# Mutating a nanobody against a cyanobacterial NIL domain-containing protein

The site on this NIL domain-containing protein from Cyanophyceae posed a mixed chemical problem. A strand and the loop after it alternated hydrophobic and charged side chains, while a neighbouring helix set leucine among glutamines. A binder had to cover nonpolar surface without leaving buried polar groups unpaired.

Target sequence: MPNVTQTETKIEIEFPCLPLAVYREIAAHLCQVKGVHVELVTQTSPEFDYHQSQIKSLYISWQPDSDSQRIQQILGYYQNRYHNS

Starting nanobody: QVQLQESGGGLVQAGGSLRLSCTTSGFTFDRYSLSWFRQAPGEEREFVGAINVAVGLTDYADSVEGRFTISRDNAKNTFYLQMNSLKTEDTAVYYCARAPRPIIGGTSPKYYDVWGQGTQVTVSS

All structures were predictions, and each mutation's effect on binding was judged by computation rather than measured. Residues are numbered sequentially along each chain, not by an antibody scheme.

Initially, the nanobody's CDR2 loop lay against the target helix from Q72 to Q79, and its CDR3 loop ran along target residues E12 to P16. Each mutant was made from the running best, beginning with this design, and compared with it.

## 1. R101Y

With R101Y in CDR3, computed binding went down sharply. The arginine had formed salt bridges with target E12 and E14, despite the nearby positive charge of target K56. The mutant could not be placed reliably, probably because neutral tyrosine could not replace that charge pairing.

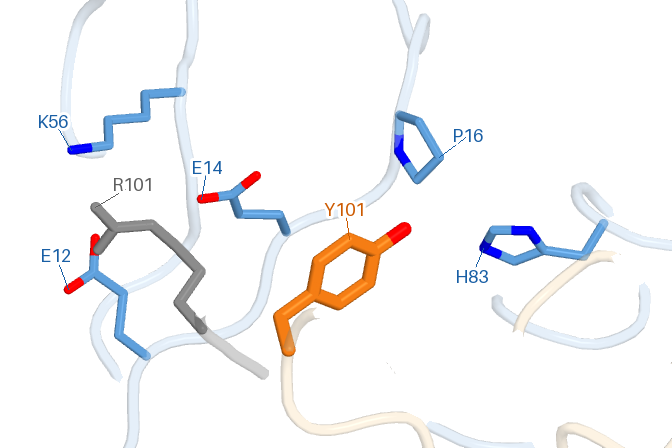
R101Y near target E12, E14 and K56, with the old side chain gray, the new one orange and target residues blue. Each close-up shows one of several predicted models, with close polar atoms joined by dashes; the text goes by what most predictions agree on, which may be fewer bonds.

## 2. D59T and Y111V

Combining D59T in CDR2 with Y111V in CDR3 made the nanobody far less likely to bind, by the model. D59 had rested against target Q79 and hydrogen-bonded to target H83, while Y111 had covered target P16. No dependable complex emerged. The branched replacements may have lacked the reach for these contacts, but either could have been responsible.

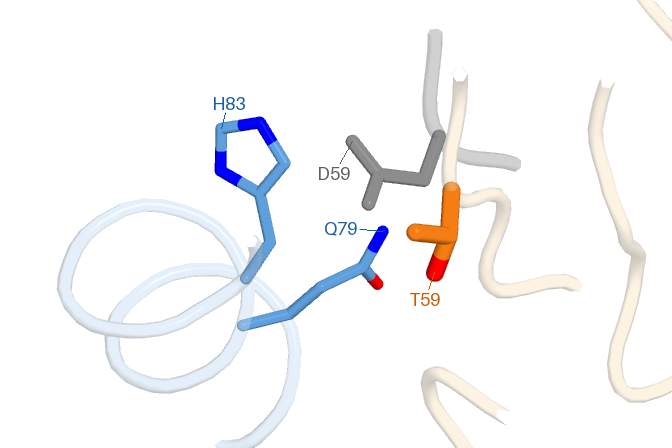
D59T beside target Q79 and H83.

## 3. N52V and G56D

The CDR2 mutations N52V and G56D improved the modelled interface, and this mutant became the running best. Position 52 still only grazed target I13, and position 56 kept its backbone hydrogen bond to target Q72. The gains lay elsewhere: binder V55, L57 and P102 now met target W62, Q79 and I13, respectively. The loops may have settled more closely, though neither mutation could be credited alone.

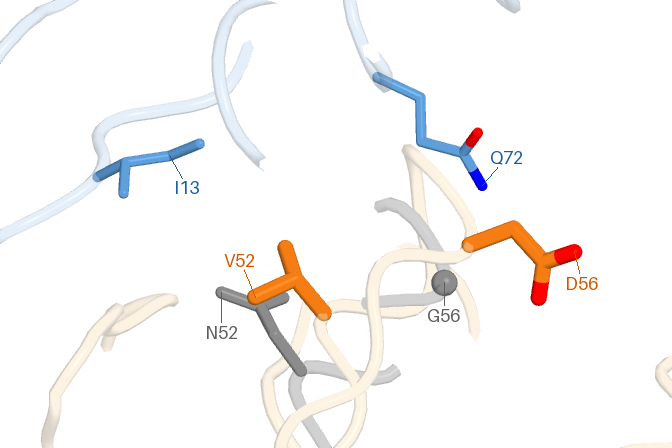
N52V and G56D with target I13 and Q72.

## 4. V55G and D56H

After V55G and D56H, the modelled interface deteriorated severely. Binder V55 had lain against target W62 and L75, and the backbone of D56 had bonded to target Q72. The mutant's placement was uncertain. Losing valine's hydrophobic side chain was a plausible cause, although this pair did not isolate it.

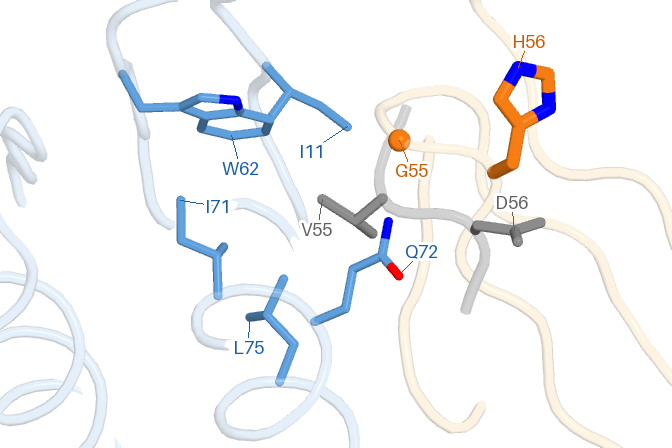
V55G and D56H near target W62, Q72 and L75.

## 5. G105L

G105L in CDR3 raised computed binding and was carried forward. Glycine had only brushed target P16 and H83, whereas leucine packed against target Q79 and Y82. Binder framework residue D62 also gained a hydrogen bond to target H83. The leucine probably helped by covering exposed surface at the end of the helix.

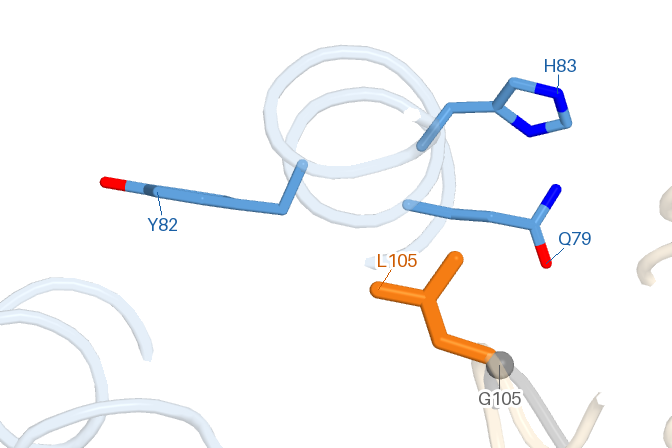
G105L with target Q79, Y82 and H83.

## 6. D56E and P102Y

Computed binding fell steeply with D56E and P102Y. Position 56 retained its backbone bond to target Q72. In CDR3, tyrosine kept proline's contacts with target I13 and E14, adding packing against target I11 and a backbone bond to target E12. Binder D62 lost its bond to target H83, but the contacts did not readily explain so large a fall.

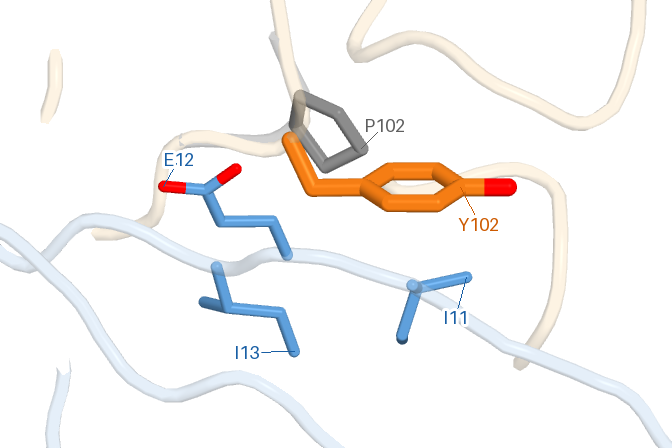
P102Y beside target I11, E12 and I13.

## 7. V55T and L105R

The mutant carrying V55T and L105R was much less likely to bind, by the model. T55 kept contact with target Q72 and L75 but lost W62. R105 exchanged packing against target Y82 for packing and hydrogen bonding with target H83. Meanwhile, binder D59 lost its own bond to that histidine, and binder I104 left target L75. Both mutations put polar groups where hydrophobic ones may have fitted better.

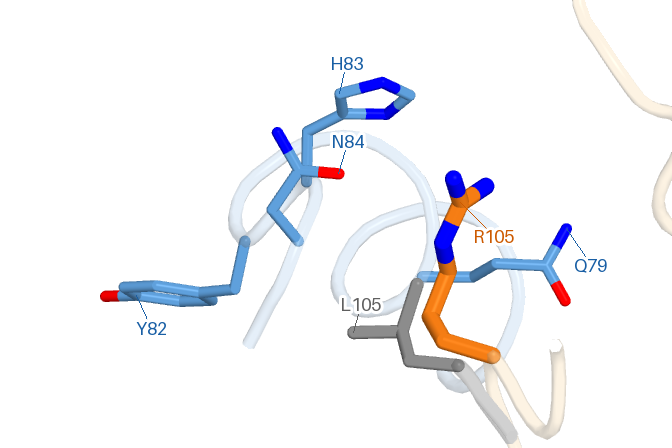
L105R among target Q79, Y82, H83 and N84.

## 8. V55M and R101H

Together, V55M and R101H sent computed binding far down. No trustworthy pose remained to compare with valine's packing against target W62 and L75 or arginine's salt bridges to target E12 and E14. Histidine is shorter than arginine and mostly neutral, so lost charge pairing could again have mattered, as could methionine's extra length.

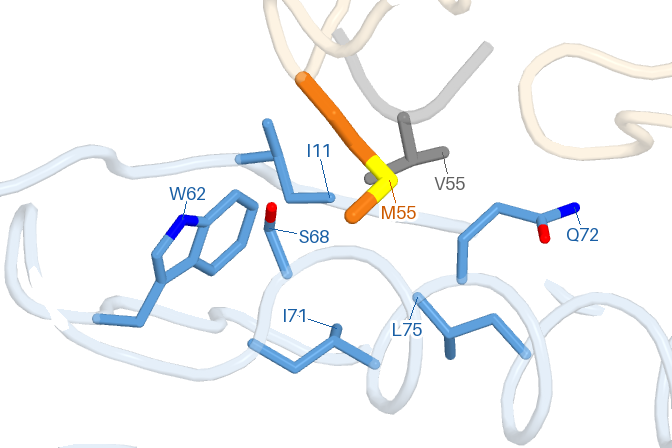
V55M near target I11, W62, Q72 and L75.

## 9. V55Y and I103N

The modelled interface deteriorated greatly with V55Y and I103N. Valine had contacted target W62 and L75, and I103 in CDR3 had lain across target E14 and P16. The prediction gave no convincing arrangement. Tyrosine might have crowded the first patch, or asparagine might have been too polar for the second.

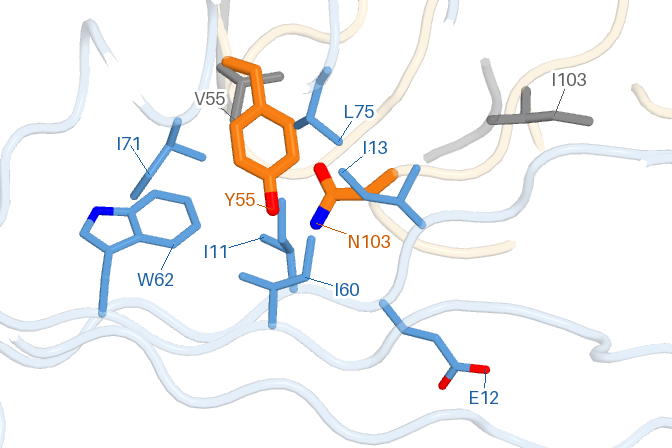
V55Y and I103N laid onto the earlier design's pose, with target I11, I13, W62 and L75.

## 10. A54E and D56G

A54E and D56G, both in CDR2, lowered computed binding. Glutamate kept alanine's contact with target I11 and also reached target T9, while glycine preserved the backbone bond to target Q72. The cost may have come from placing a charge beside isoleucine or from restoring a flexible glycine to the loop.

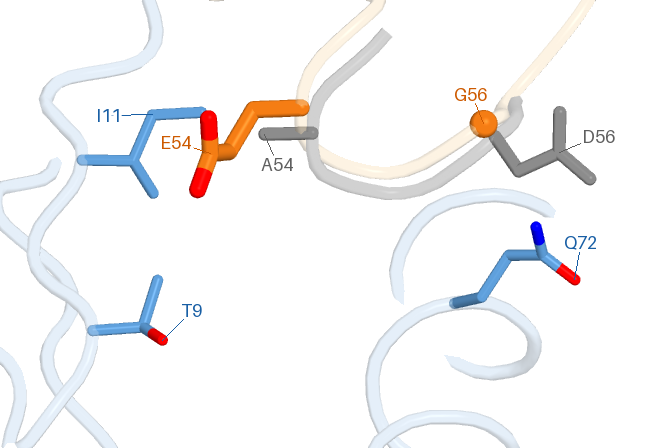
A54E and D56G with target T9, I11 and Q72.

## 11. D59S

By the model, D59S left the nanobody far less likely to bind. Serine hydrogen-bonded to target Q79 but gave up aspartate's packing there and its bond to target H83. CDR3 gained contacts with target E12 and I13, yet binder A54, V55 and L57 lost their packing against target I11, L75 and Q79, respectively. This single mutation suggested that aspartate helped seat the whole of CDR2.

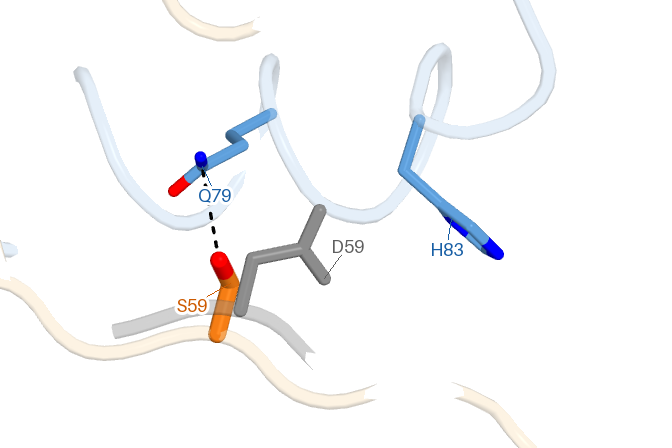
D59S beside target Q79 and H83.

## 12. D56H and T58I

Computed binding went up with D56H and T58I, and both joined the running best. These CDR2 positions kept their backbone bonds to target Q72 and Q79. Binder V55 gained target I13 and binder L105 gained target F15 and H83, while binder L57 lost target Q79. The benefit therefore seemed indirect and could not be assigned to one mutation. Histidine's acceptance here also made V55G the likelier culprit in mutant 4.

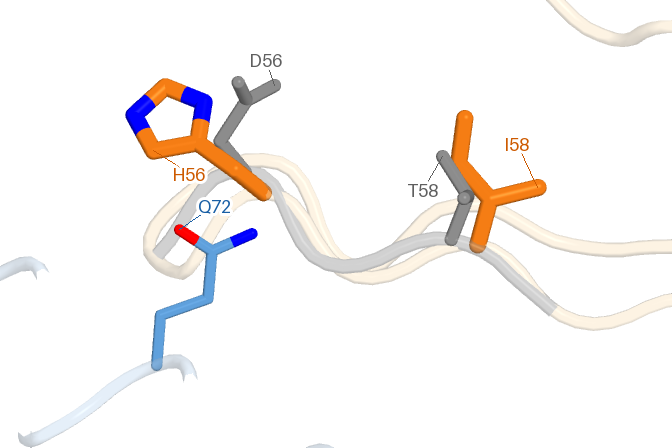
D56H and T58I with target Q72.

## 13. I58L and I104E

I58L with I104E caused a large drop in computed binding. I58 had bonded to target Q79 through its backbone. I104 in CDR3 had nestled among target I13, F15, L75 and Q79 while pairing with the backbone of E14. The mutant had no reliable pose. Burying a carboxylate in that largely hydrophobic patch was the likelier problem, though I58L was not tested separately.

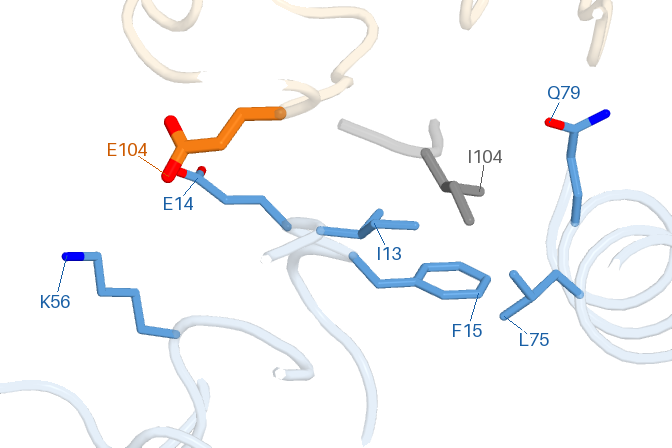
I104E laid onto the earlier design's pose, among target I13, F15, L75 and Q79.

## 14. P102W

With P102W, the modelled interface deteriorated drastically. Proline had touched target I13 and made a backbone hydrogen bond with target E14, and the mutant could not be positioned with confidence. Proline's ring may have held CDR3 in a shape suited to that pairing, and tryptophan's bulk may have added strain.

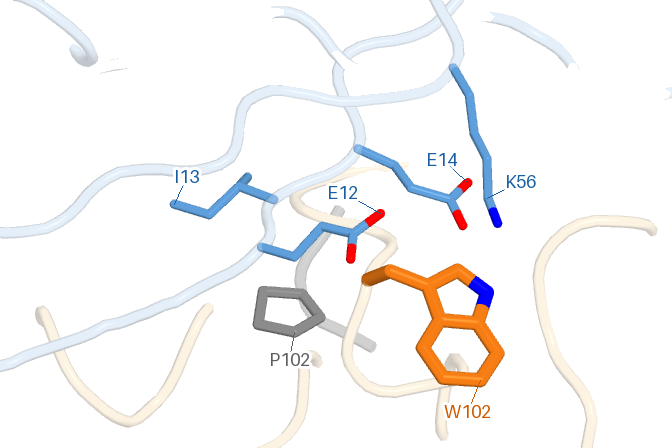
P102W laid onto the earlier design's pose, near target E12, I13, E14 and K56.

## 15. R31N and V55A

R31N in CDR1 and V55A in CDR2 made binding less likely, by the model. R31 had scarcely reached target K10, and asparagine found no consistent partner. Alanine only skimmed target I13 and L75, where valine had packed, although binder H56 gained contact with target Q72. Reduced hydrophobic coverage at position 55 seemed the likelier explanation.

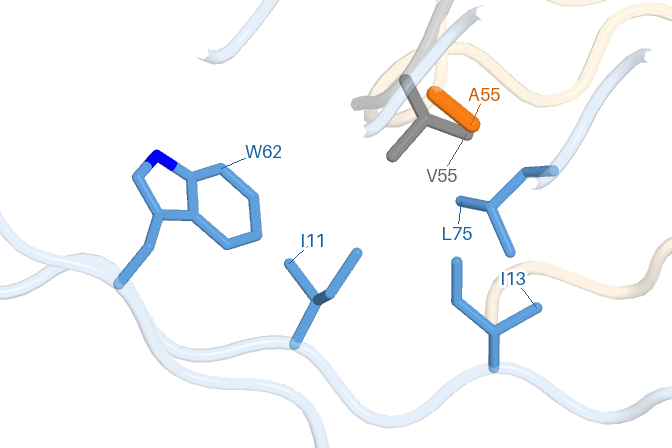
V55A with target I11, I13, W62 and L75.

## 16. V55T and D59G

Computed binding dropped heavily after V55T and D59G. Valine had covered target I13 and L75, and aspartate had engaged target Q79 and H83. The new contacts were too uncertain to read. The result echoed earlier losses at both positions without separating their contributions.

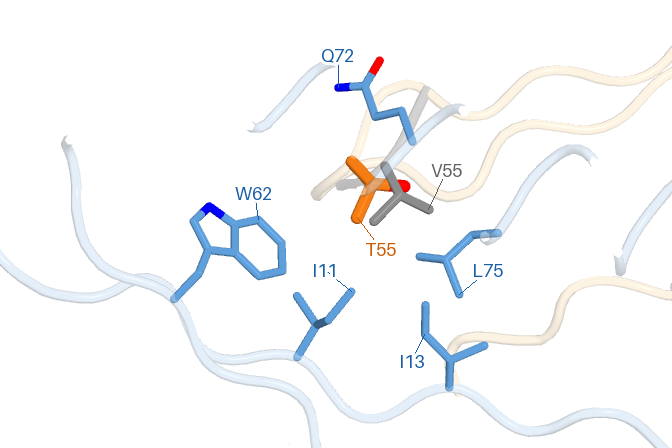
V55T near target I13, W62, Q72 and L75.

## 17. P102I

P102I brought computed binding down. Isoleucine preserved the contacts with target I13 and E14 and added target I11. However, binder V55, R101 and I104 lost packing against target I13, E12 and L75, respectively. As with tyrosine and tryptophan, a larger side chain apparently could not substitute for the loop shape that proline provided.

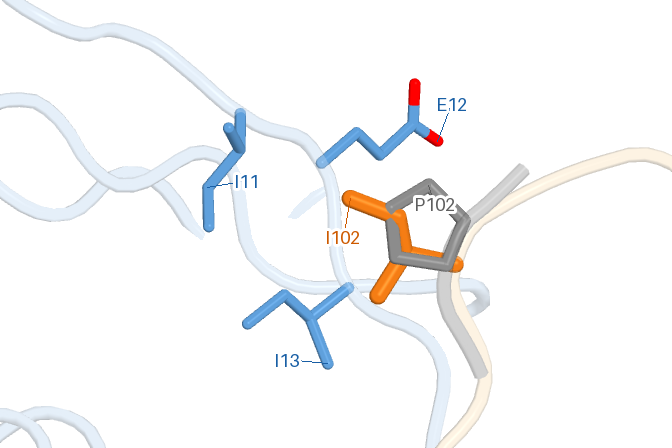
P102I beside target I11, E12 and I13.

## 18. L57I and I103R

The pair L57I and I103R made the modelled interface much worse. On the helix, position 57 kept target Q72 and L75 but traded G76 for Q79. R103 retained packing against target E14 and P16 and added a salt bridge to E14. However, binder R101 stopped packing against that glutamate, and binder L105 lost target F15. The arginines may have competed, or isoleucine's branching may have shifted CDR2.

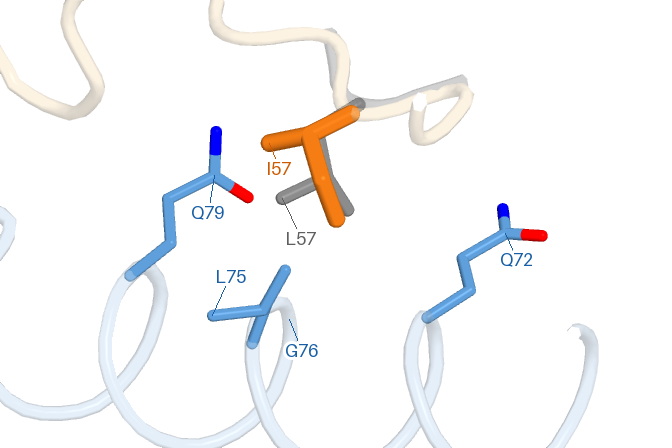
L57I against target Q72, L75, G76 and Q79.

## The final design

Mutant 12 was the overall best, differing from the start by N52V, G56H, T58I and G105L. Its interface was predicted with confidence, and its computed binding was far above that of the starting nanobody.

Final sequence: QVQLQESGGGLVQAGGSLRLSCTTSGFTFDRYSLSWFRQAPGEEREFVGAIVVAVHLIDYADSVEGRFTISRDNAKNTFYLQMNSLKTEDTAVYYCARAPRPIILGTSPKYYDVWGQGTQVTVSS

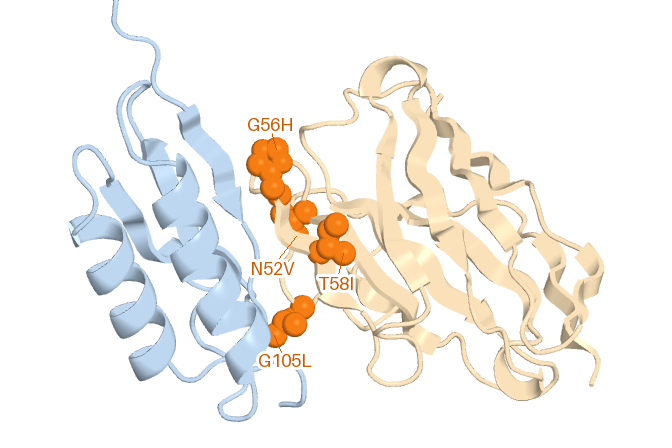
The final complex, with the target pale blue, the binder pale orange and side chains that differ from the start as orange spheres.

## What this target wants from a binder

In CDR3, the predictions favored arginine at 101 beside target E12 and E14, and proline at 102, whose backbone paired with that of target E14. Hydrophobic side chains followed: I103 over target P16, I104 among target I13, F15 and L75, and L105 against target Q79 and Y82. Single mutations supported the choices at 101, 102 and 105, whereas the evidence for 103 and 104 came from pairs.

In CDR2, they favored aspartate at 59 facing target H83. Paired mutations also pointed to alanine at 54, valine at 55 and leucine at 57 for nonpolar packing. Positions 56 and 58 bonded to the target helix through their backbones and, like 52, had room for change.

The predictions argued against removing the charges at binder positions 59 and 101, replacing proline at 102, resizing valine at 55, or putting polar groups into the hydrophobic contacts. An added contact or salt bridge was not enough in itself, so each mutation is best judged by what the whole modelled interface gains and loses.